# Mutations in a minibinder against a lipocalin-like protein

## The starting design

The starting design is a 66-residue, three-helix minibinder that lies against a lipocalin-like domain-containing protein from Sphingobacteriaceae. All structures are computer-generated, and binding effects are predicted from them rather than measured.

Target sequence: MKKTLLLLMVCLGLACKKKTVNAEDDITKYSWPLQSATVSPALLINGQLETDFKTKSASQACLNHNYSIEFFKSGNFAFGSNGPLCDMISYKNATWVKNGSQITLNYGTGSSHTIQISGSVITDKYVFEQNNTTYTVTYIFTAKPK

Starting binder sequence: DKEREALYKKYLKKLKELLEKVKTEEDFKEFKDALKEFVRKTGAIPKEIPLLIYLEMQAEDKVNNN

A model of the two together, with the target as the first chain:
Amino acid sequence: MKKTLLLLMVCLGLACKKKTVNAEDDITKYSWPLQSATVSPALLINGQLETDFKTKSASQACLNHNYSIEFFKSGNFAFGSNGPLCDMISYKNATWVKNGSQITLNYGTGSSHTIQISGSVITDKYVFEQNNTTYTVTYIFTAKPK
Amino acid sequence: DKEREALYKKYLKKLKELLEKVKTEEDFKEFKDALKEFVRKTGAIPKEIPLLIYLEMQAEDKVNNN
């Protein structure tokens, strides 16, 4: 009684129908718009330290123009954007493989890249070197029902 | 893909050379045109975009501080 009743009450509370959607169970059912992009160490722009990598590069930046990932049941994926540069990117032969919380993206150029998923959030990191400094840019994508 | 990587490096070198010279809005326009051609010719993939955005931000900053 107590154990069974407690399980039922917990299930009813958690199964309030609106417990957080676990998009990692089927990533192809969602679009994944970019929520944020941050750079570390901060950049010096207009004499100020800047960490926002999404909204501060508006002139040709694609990141602030509906940048997103979509995963297809075919095993292909695509990045999409309404902004310059990213709407010109070829995704031919781009494929994905998911293993637990890791998604490996194969760009069809011989390069691959692994990103992390937890619940409804994808974290994607890139590094680049400039002036003997290694910068890390972290993208956060969040699941949006199609 | 060795051929694509060589093309990428060639265009990246050109962008960095242009960036060093940027002072005016006309210089910045030349830089942006070269950046567009870079992406068109190489088909830049997502891991390459952050550096390109960085370079554009630096070019714009040089104009604003000139």

Helix 3 supplies most of the interface. Binder Pro46 meets target Phe79 and Tyr107, while binder Pro50, Ile53, Tyr54 and Met57 cover a hydrophobic surface that includes target Leu43, Ile45, Phe53 and Phe128. Helix 2 rests on the target loop bearing Leu85 and Met88. Every mutation below is in the binder, and each mutant is compared with its parent, the best design up to that point.

## The amino terminus and the helical face

The model suggests that Arg4Lys, Lys32Arg, Leu51Ile and Glu60Asn together leave affinity far lower than before. In the parent, binder Lys32 contacts target Gln60, Leu51 meets target Phe128, Glu60 grazes target Ser59, and Arg4 has no stable partner. The mutant cannot be placed reliably on the target, so these mostly conservative changes cannot be judged separately.

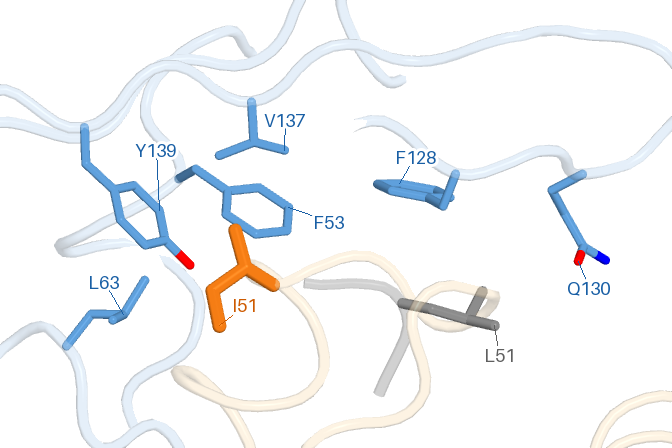
Leu51Ile overlaid on the parent's pose, with the old side chain in gray, the new one in orange and target residues, including Phe128 and Gln130, in blue. Each close-up shows one of several predicted models, with close polar atoms joined by dashes; only those that persist from model to model count as bonds in the text.

The Asp1Tyr mutant is predicted to perform far worse than the parent. Binder Asp1 only brushes target Thr109, yet with tyrosine there no dependable binding mode emerges. So faint a contact does not explain the loss.

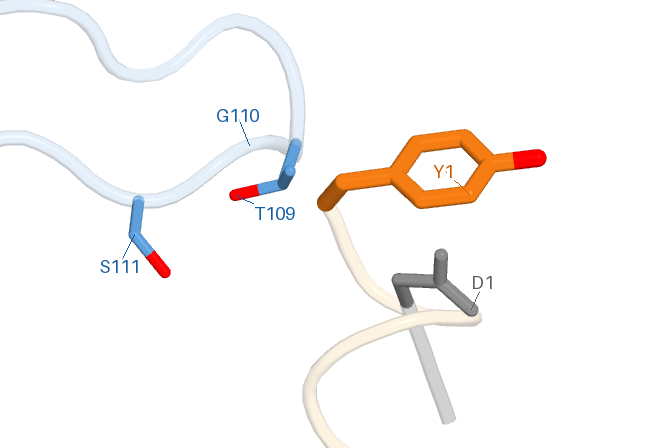
Asp1Tyr beside target Thr109, Gly110 and Ser111.

For Lys36Ile, Gly43Asn, Glu56Leu and Met57Ile together, the computed verdict is improved binding. Binder Ile36 settles on target Pro84 and Leu85, where lysine made only glancing contacts, and Asn43 adds a hydrogen bond to the backbone of target Ser90. Binder position 56 trades target Gln60 for Ala58, while Ile57 keeps target Ile45 and Phe53 and exchanges Leu43 and Ser57 for Lys56. The backbone of binder Ala44 also gains a hydrogen bond to target Tyr91. Nonpolar packing and loop hydrogen bonds may both contribute, though no mutation is tested alone. All four are carried forward.

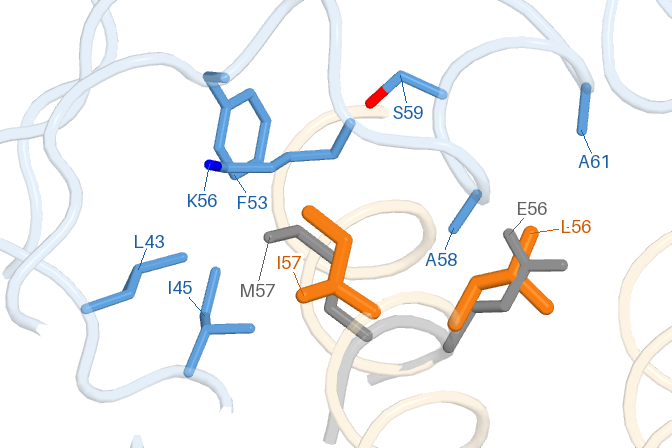
Met57Ile and Glu56Leu with target Ile45, Phe53, Lys56 and Ala58.

## The aromatic surface and the target's Leu85 loop

In the model, Lys16Phe seems to diminish affinity sharply. Binder Lys16, on helix 1, hydrogen-bonds to target Gln130, whereas phenylalanine lies against target Phe128 and Gln130 without that bond. The binder shifts, bringing its Tyr8 and Leu12 onto target Tyr126 and Phe128, respectively, while its Ile36 and Val39 leave the target's Leu85 loop. The gains on helix 1 apparently fail to repay these losses.

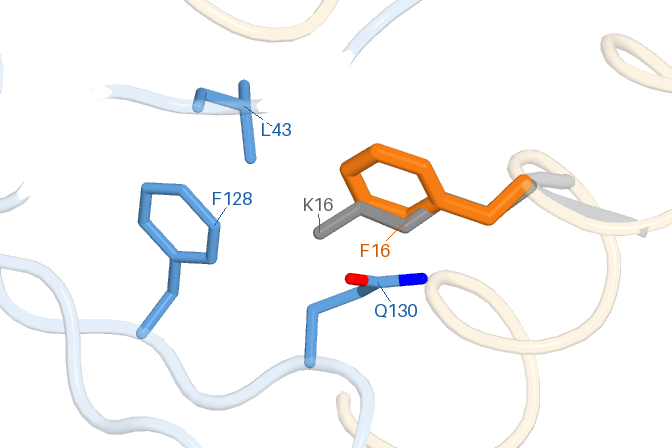
Lys16Phe near target Phe128 and Gln130, with the parent overlaid on the mutant's pose.

Carrying Pro50Glu, Ile53Thr, Tyr54Met and Glu60Phe, the design is expected to bind much more weakly than the parent. In the parent, binder Pro50, Ile53 and Tyr54 cover target Phe53, Leu63, Phe128 and their neighbors, and Glu60 hydrogen-bonds to target Ser57 and the Ala58 backbone. The mutant has no trustworthy placement. Introducing charge and polarity against a hydrophobic surface is a plausible cause.

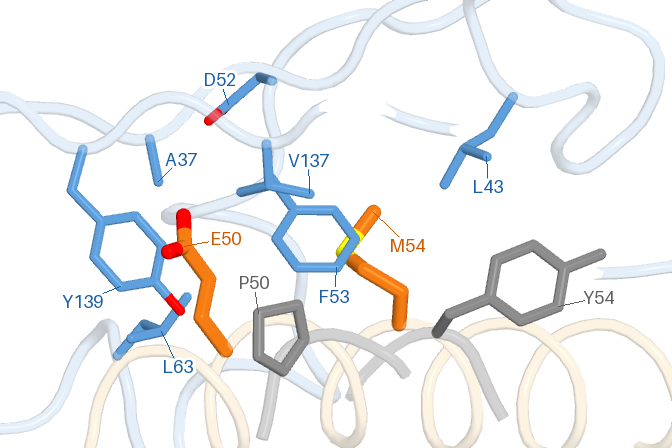
Tyr54Met and Pro50Glu overlaid on the parent's pose, near target Leu43, Phe53 and Val137.

Predicted engagement of the target strengthens with Leu35Ala. Leucine at this helix 2 position presses on target Leu85, which alanine scarcely reaches, and binder Leu56 loses its packing against target Ala58. The contacts alone do not explain the gain, although a small, helix-favoring residue may let helix 2 sit more comfortably. Leu35Ala is carried forward.

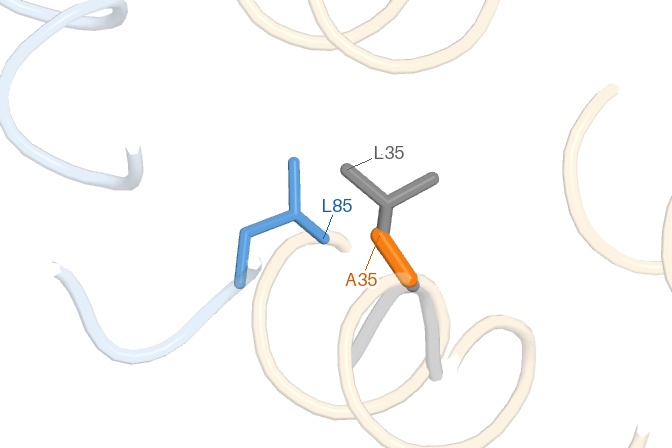
Leu35Ala beside target Leu85.

## Helix 3 and the preceding loop

The model suggests that Leu51His, Ile53Val, Leu55Ile and Ile57Val lower affinity. Binder His51 keeps target Phe128 and adds a hydrogen bond to target Gln130, while position 55 loses a faint touch on that glutamine. Val53 exchanges target Cys62 for Ser59, Val57 no longer reaches target Phe53, and binder Pro46 loses target Tyr126. Shortening both isoleucines may loosen the central packing more than the added contacts can offset.

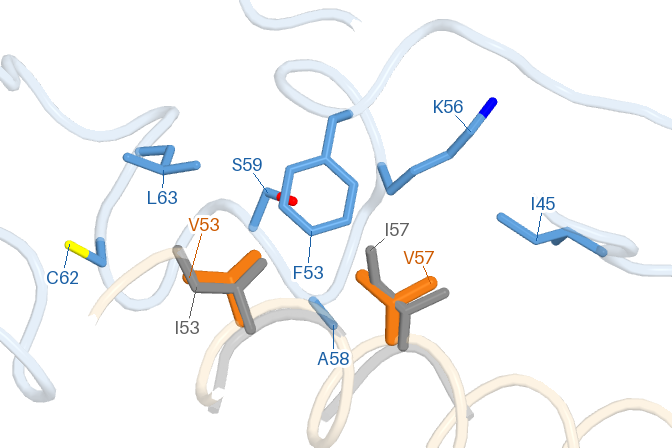
Ile53Val and Ile57Val with target Ile45, Phe53, Cys62 and Leu63.

The mutant combining Ala44Met, Leu52Arg, Ile57Val and Asn65Leu is computed to perform far worse than the parent. Before mutation, the backbone of binder Ala44 bonds to target Tyr91, Ile57 contacts target Ile45, Phe53 and Lys56, and binder Leu52 and Asn65 make only marginal contact. No convincing complex is obtained afterward. Ile57Val is shared with the previous mutant, but neither isolates its effect.

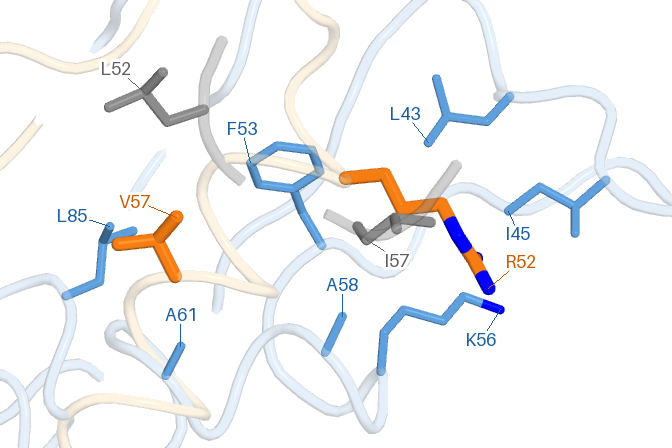
Leu52Arg and Ile57Val overlaid on the parent's pose, near target Ile45, Phe53 and Leu85.

For Pro46Ile, Leu52Phe, Ile53Glu and Asp61Tyr, the predicted verdict is greatly worsened binding. In the parent, binder Pro46 nestles among target Phe79, Tyr91, Tyr107 and Tyr126, and Ile53 meets target Phe53, Cys62 and Leu63. Leu52 skims target Leu85, and Asp61 rests on target Ile45. The mutant's position is unresolved. Burying a carboxylate at position 53 could be costly, as could losing the proline that begins helix 3.

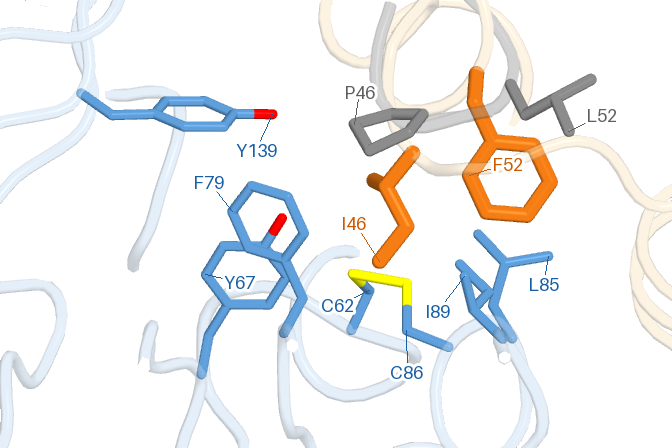
Pro46Ile and Leu52Phe overlaid on the parent's pose, near target Phe79, Leu85 and Ile89.

## The interface rim

Ile36Arg, Asn43Asp, Leu56Glu and Asn65Gln seem to leave predicted affinity intact. Binder Arg36 retains target Leu85 and swaps target Pro84 for Met88, presumably using its long aliphatic stem. Asp43 loses target Tyr91, and Gln65 loses a slight contact with target Asn46. Glu56, replacing a loosely engaged leucine, meets target Ser59 and bonds to it through the binder backbone. Elsewhere, the salt bridge from binder Arg40 to target Asp87 disappears, while binder Ile53 and Ile57 gain target Gln60. Gains and losses appear to balance, and the parent is retained.

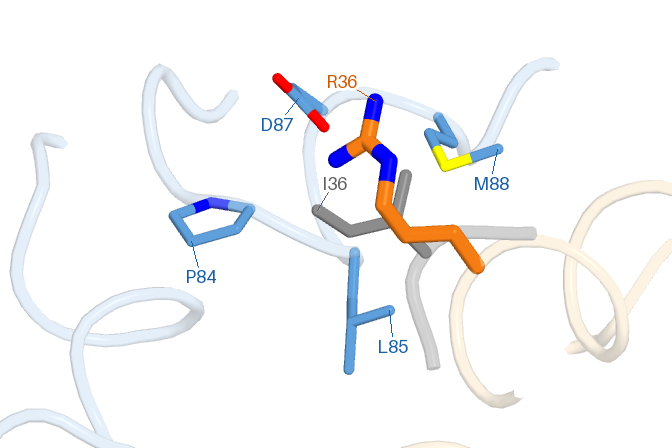
Ile36Arg with target Pro84, Leu85, Asp87 and Met88.

Carrying Glu60Lys, the design is expected to bind about as well as the parent. Binder Glu60 hydrogen-bonds to target Ser57 and the Ala58 backbone, whereas lysine finds no lasting partner. These bonds may be worth little because water can replace them, or new packing of binder Pro50 on target Phe53 and binder Leu56 on target Leu85 may compensate. The mutation is not kept.

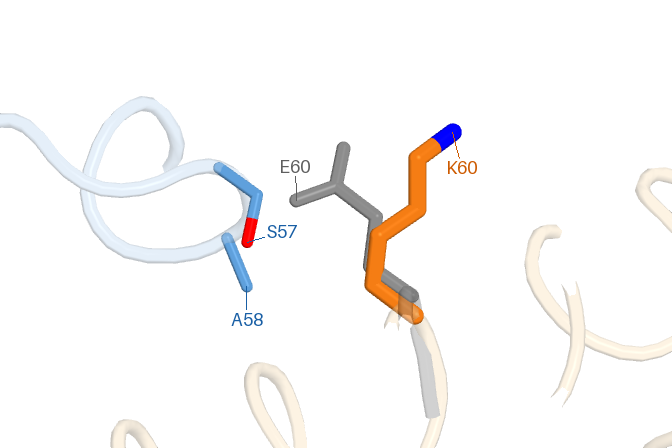
Glu60Lys beside target Ser57 and Ala58.

## The first turns of helix 3

Modelled engagement wanes steeply with Pro46Met, Leu52Phe, Tyr54Arg and Leu55Tyr. Binder Met46 keeps target Phe79, reaches target Tyr67 and Ile89, and bonds through its backbone to target Tyr91, but gives up target Tyr107 and Tyr126. Arg54 retains target Phe128 and hydrogen-bonds to target Gln130, yet loses target Leu43, Phe53 and Tyr135. Binder positions 52 and 55 remain peripheral. Poorer coverage of the target's aromatic residues is a likely explanation.

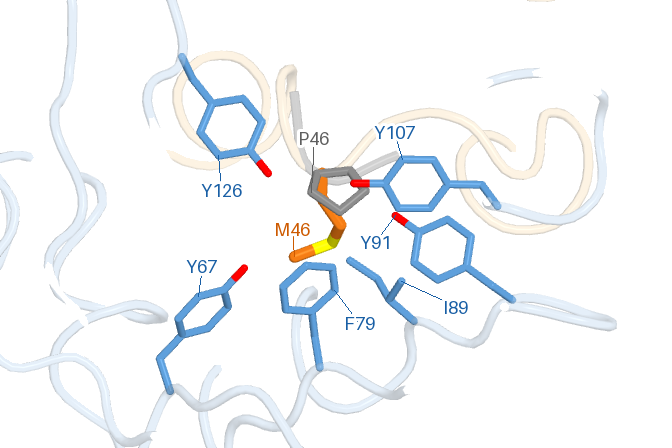
Pro46Met among target Tyr67, Phe79, Tyr91, Tyr107 and Tyr126.

The model suggests that Pro50Ala raises affinity. Proline sits against target Tyr126, Phe128 and Val137, which alanine touches only lightly. Meanwhile, binder Asn43 regains its hydrogen bond to the target Ser90 backbone and Ile49 gains target Cys86, although binder Ile45 loses target Tyr91. Alanine restores a backbone amide hydrogen and may regularize helix 3 while staying small and nonpolar. Pro50Ala is carried forward.

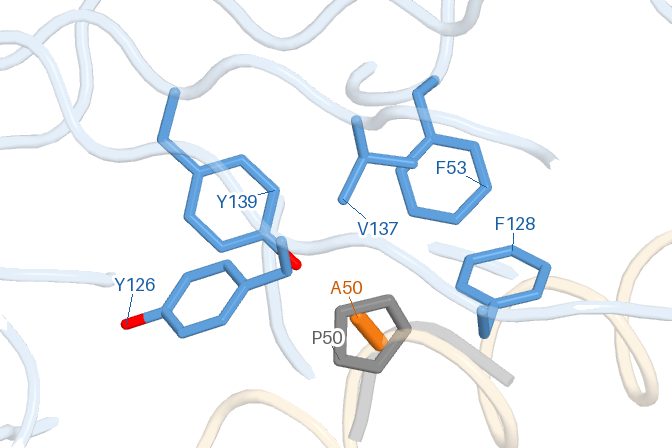
Pro50Ala with target Phe53, Tyr126, Phe128 and Val137.

## Flanking positions on the three helices

The Lys16Tyr mutant is predicted to perform on par with the parent. Tyrosine preserves the hydrogen bond to target Gln130 and also lies against it, while binder Leu51 loses contact with that residue. The contrast with Lys16Phe suggests that hydrogen bonding matters more than charge here, although the two mutants have different parents. Lysine is retained.

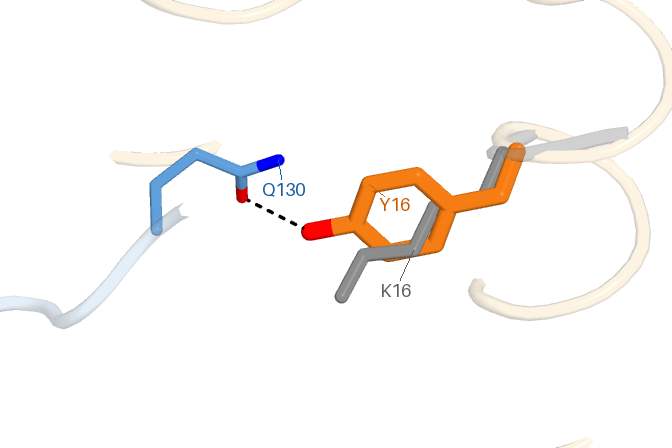
Lys16Tyr beside target Gln130.

For Asp61Pro, the computed verdict is much poorer binding. Binder Asp61 contacts target Ile45 and hydrogen-bonds to the backbone of target Asn46, and the mutant yields no reliable arrangement. Proline lacks the polar side chain and probably distorts the end of helix 3.

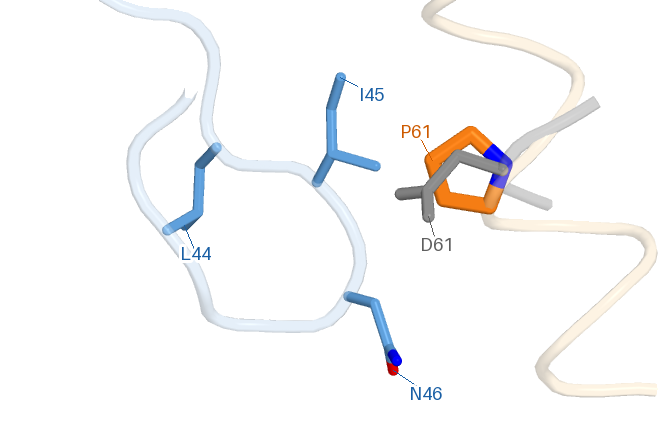
Asp61Pro overlaid on the parent's pose, beside target Leu44, Ile45 and Asn46.

Ala35Pro seems to diminish predicted affinity severely. Binder Ala35 only grazes target Leu85, and with proline the binding mode becomes uncertain. Since leucine and alanine both support a defined complex, disruption of helix 2 is a likelier cause than lost contact. The parent stands.

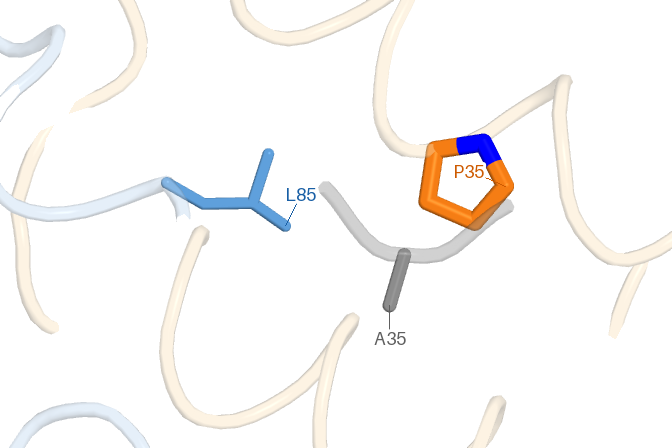
Ala35Pro beside target Leu85.

## The final design and the target's preferences

The best design carries Leu35Ala, Lys36Ile, Gly43Asn, Pro50Ala, Glu56Leu and Met57Ile. It is predicted to bind far better than the starting design, and its interface is modelled with confidence.

Final binder sequence: DKEREALYKKYLKKLKELLEKVKTEEDFKEFKDAAIEFVRKTNAIPKEIALLIYLLIQAEDKVNNN

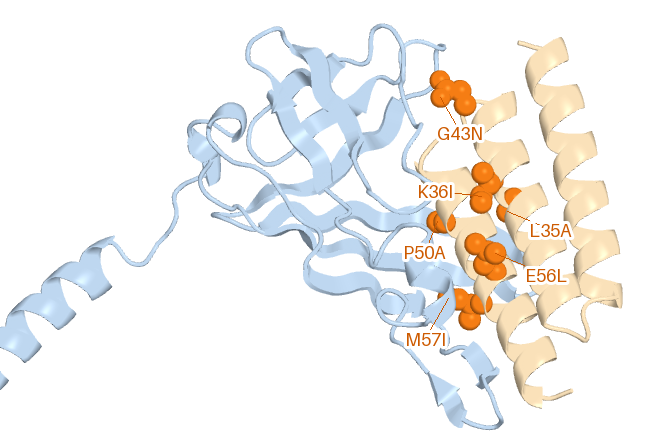
The final complex, with the target in pale blue, the binder in pale orange and side chains that differ from the start as orange spheres.

The predictions favor a hydrophobic stripe along binder helix 3: proline at 46 among the target's aromatic rings, isoleucines at 53 and 57 around target Phe53, and tyrosine at 54 spanning target Leu43, Phe128 and Tyr135. These preferences are inferred from combined mutations. Single mutations support alanine at binder positions 35 and 50 despite its lighter contacts, and suggest a hydrogen-bonding side chain at 16 for target Gln130. Binder Ile36 and Asn43 engage the target loop from Pro84 to Tyr91, although positions 36, 43, 56 and 65 tolerate a joint polar replacement, and position 60 tolerates charge reversal.

The predictions disfavor combinations that shorten the central isoleucines or put charge at binder positions 50, 53 or 54. They also argue against phenylalanine at 16, proline within the helices at 35 or 61 and, for reasons the contacts leave unclear, tyrosine at position 1.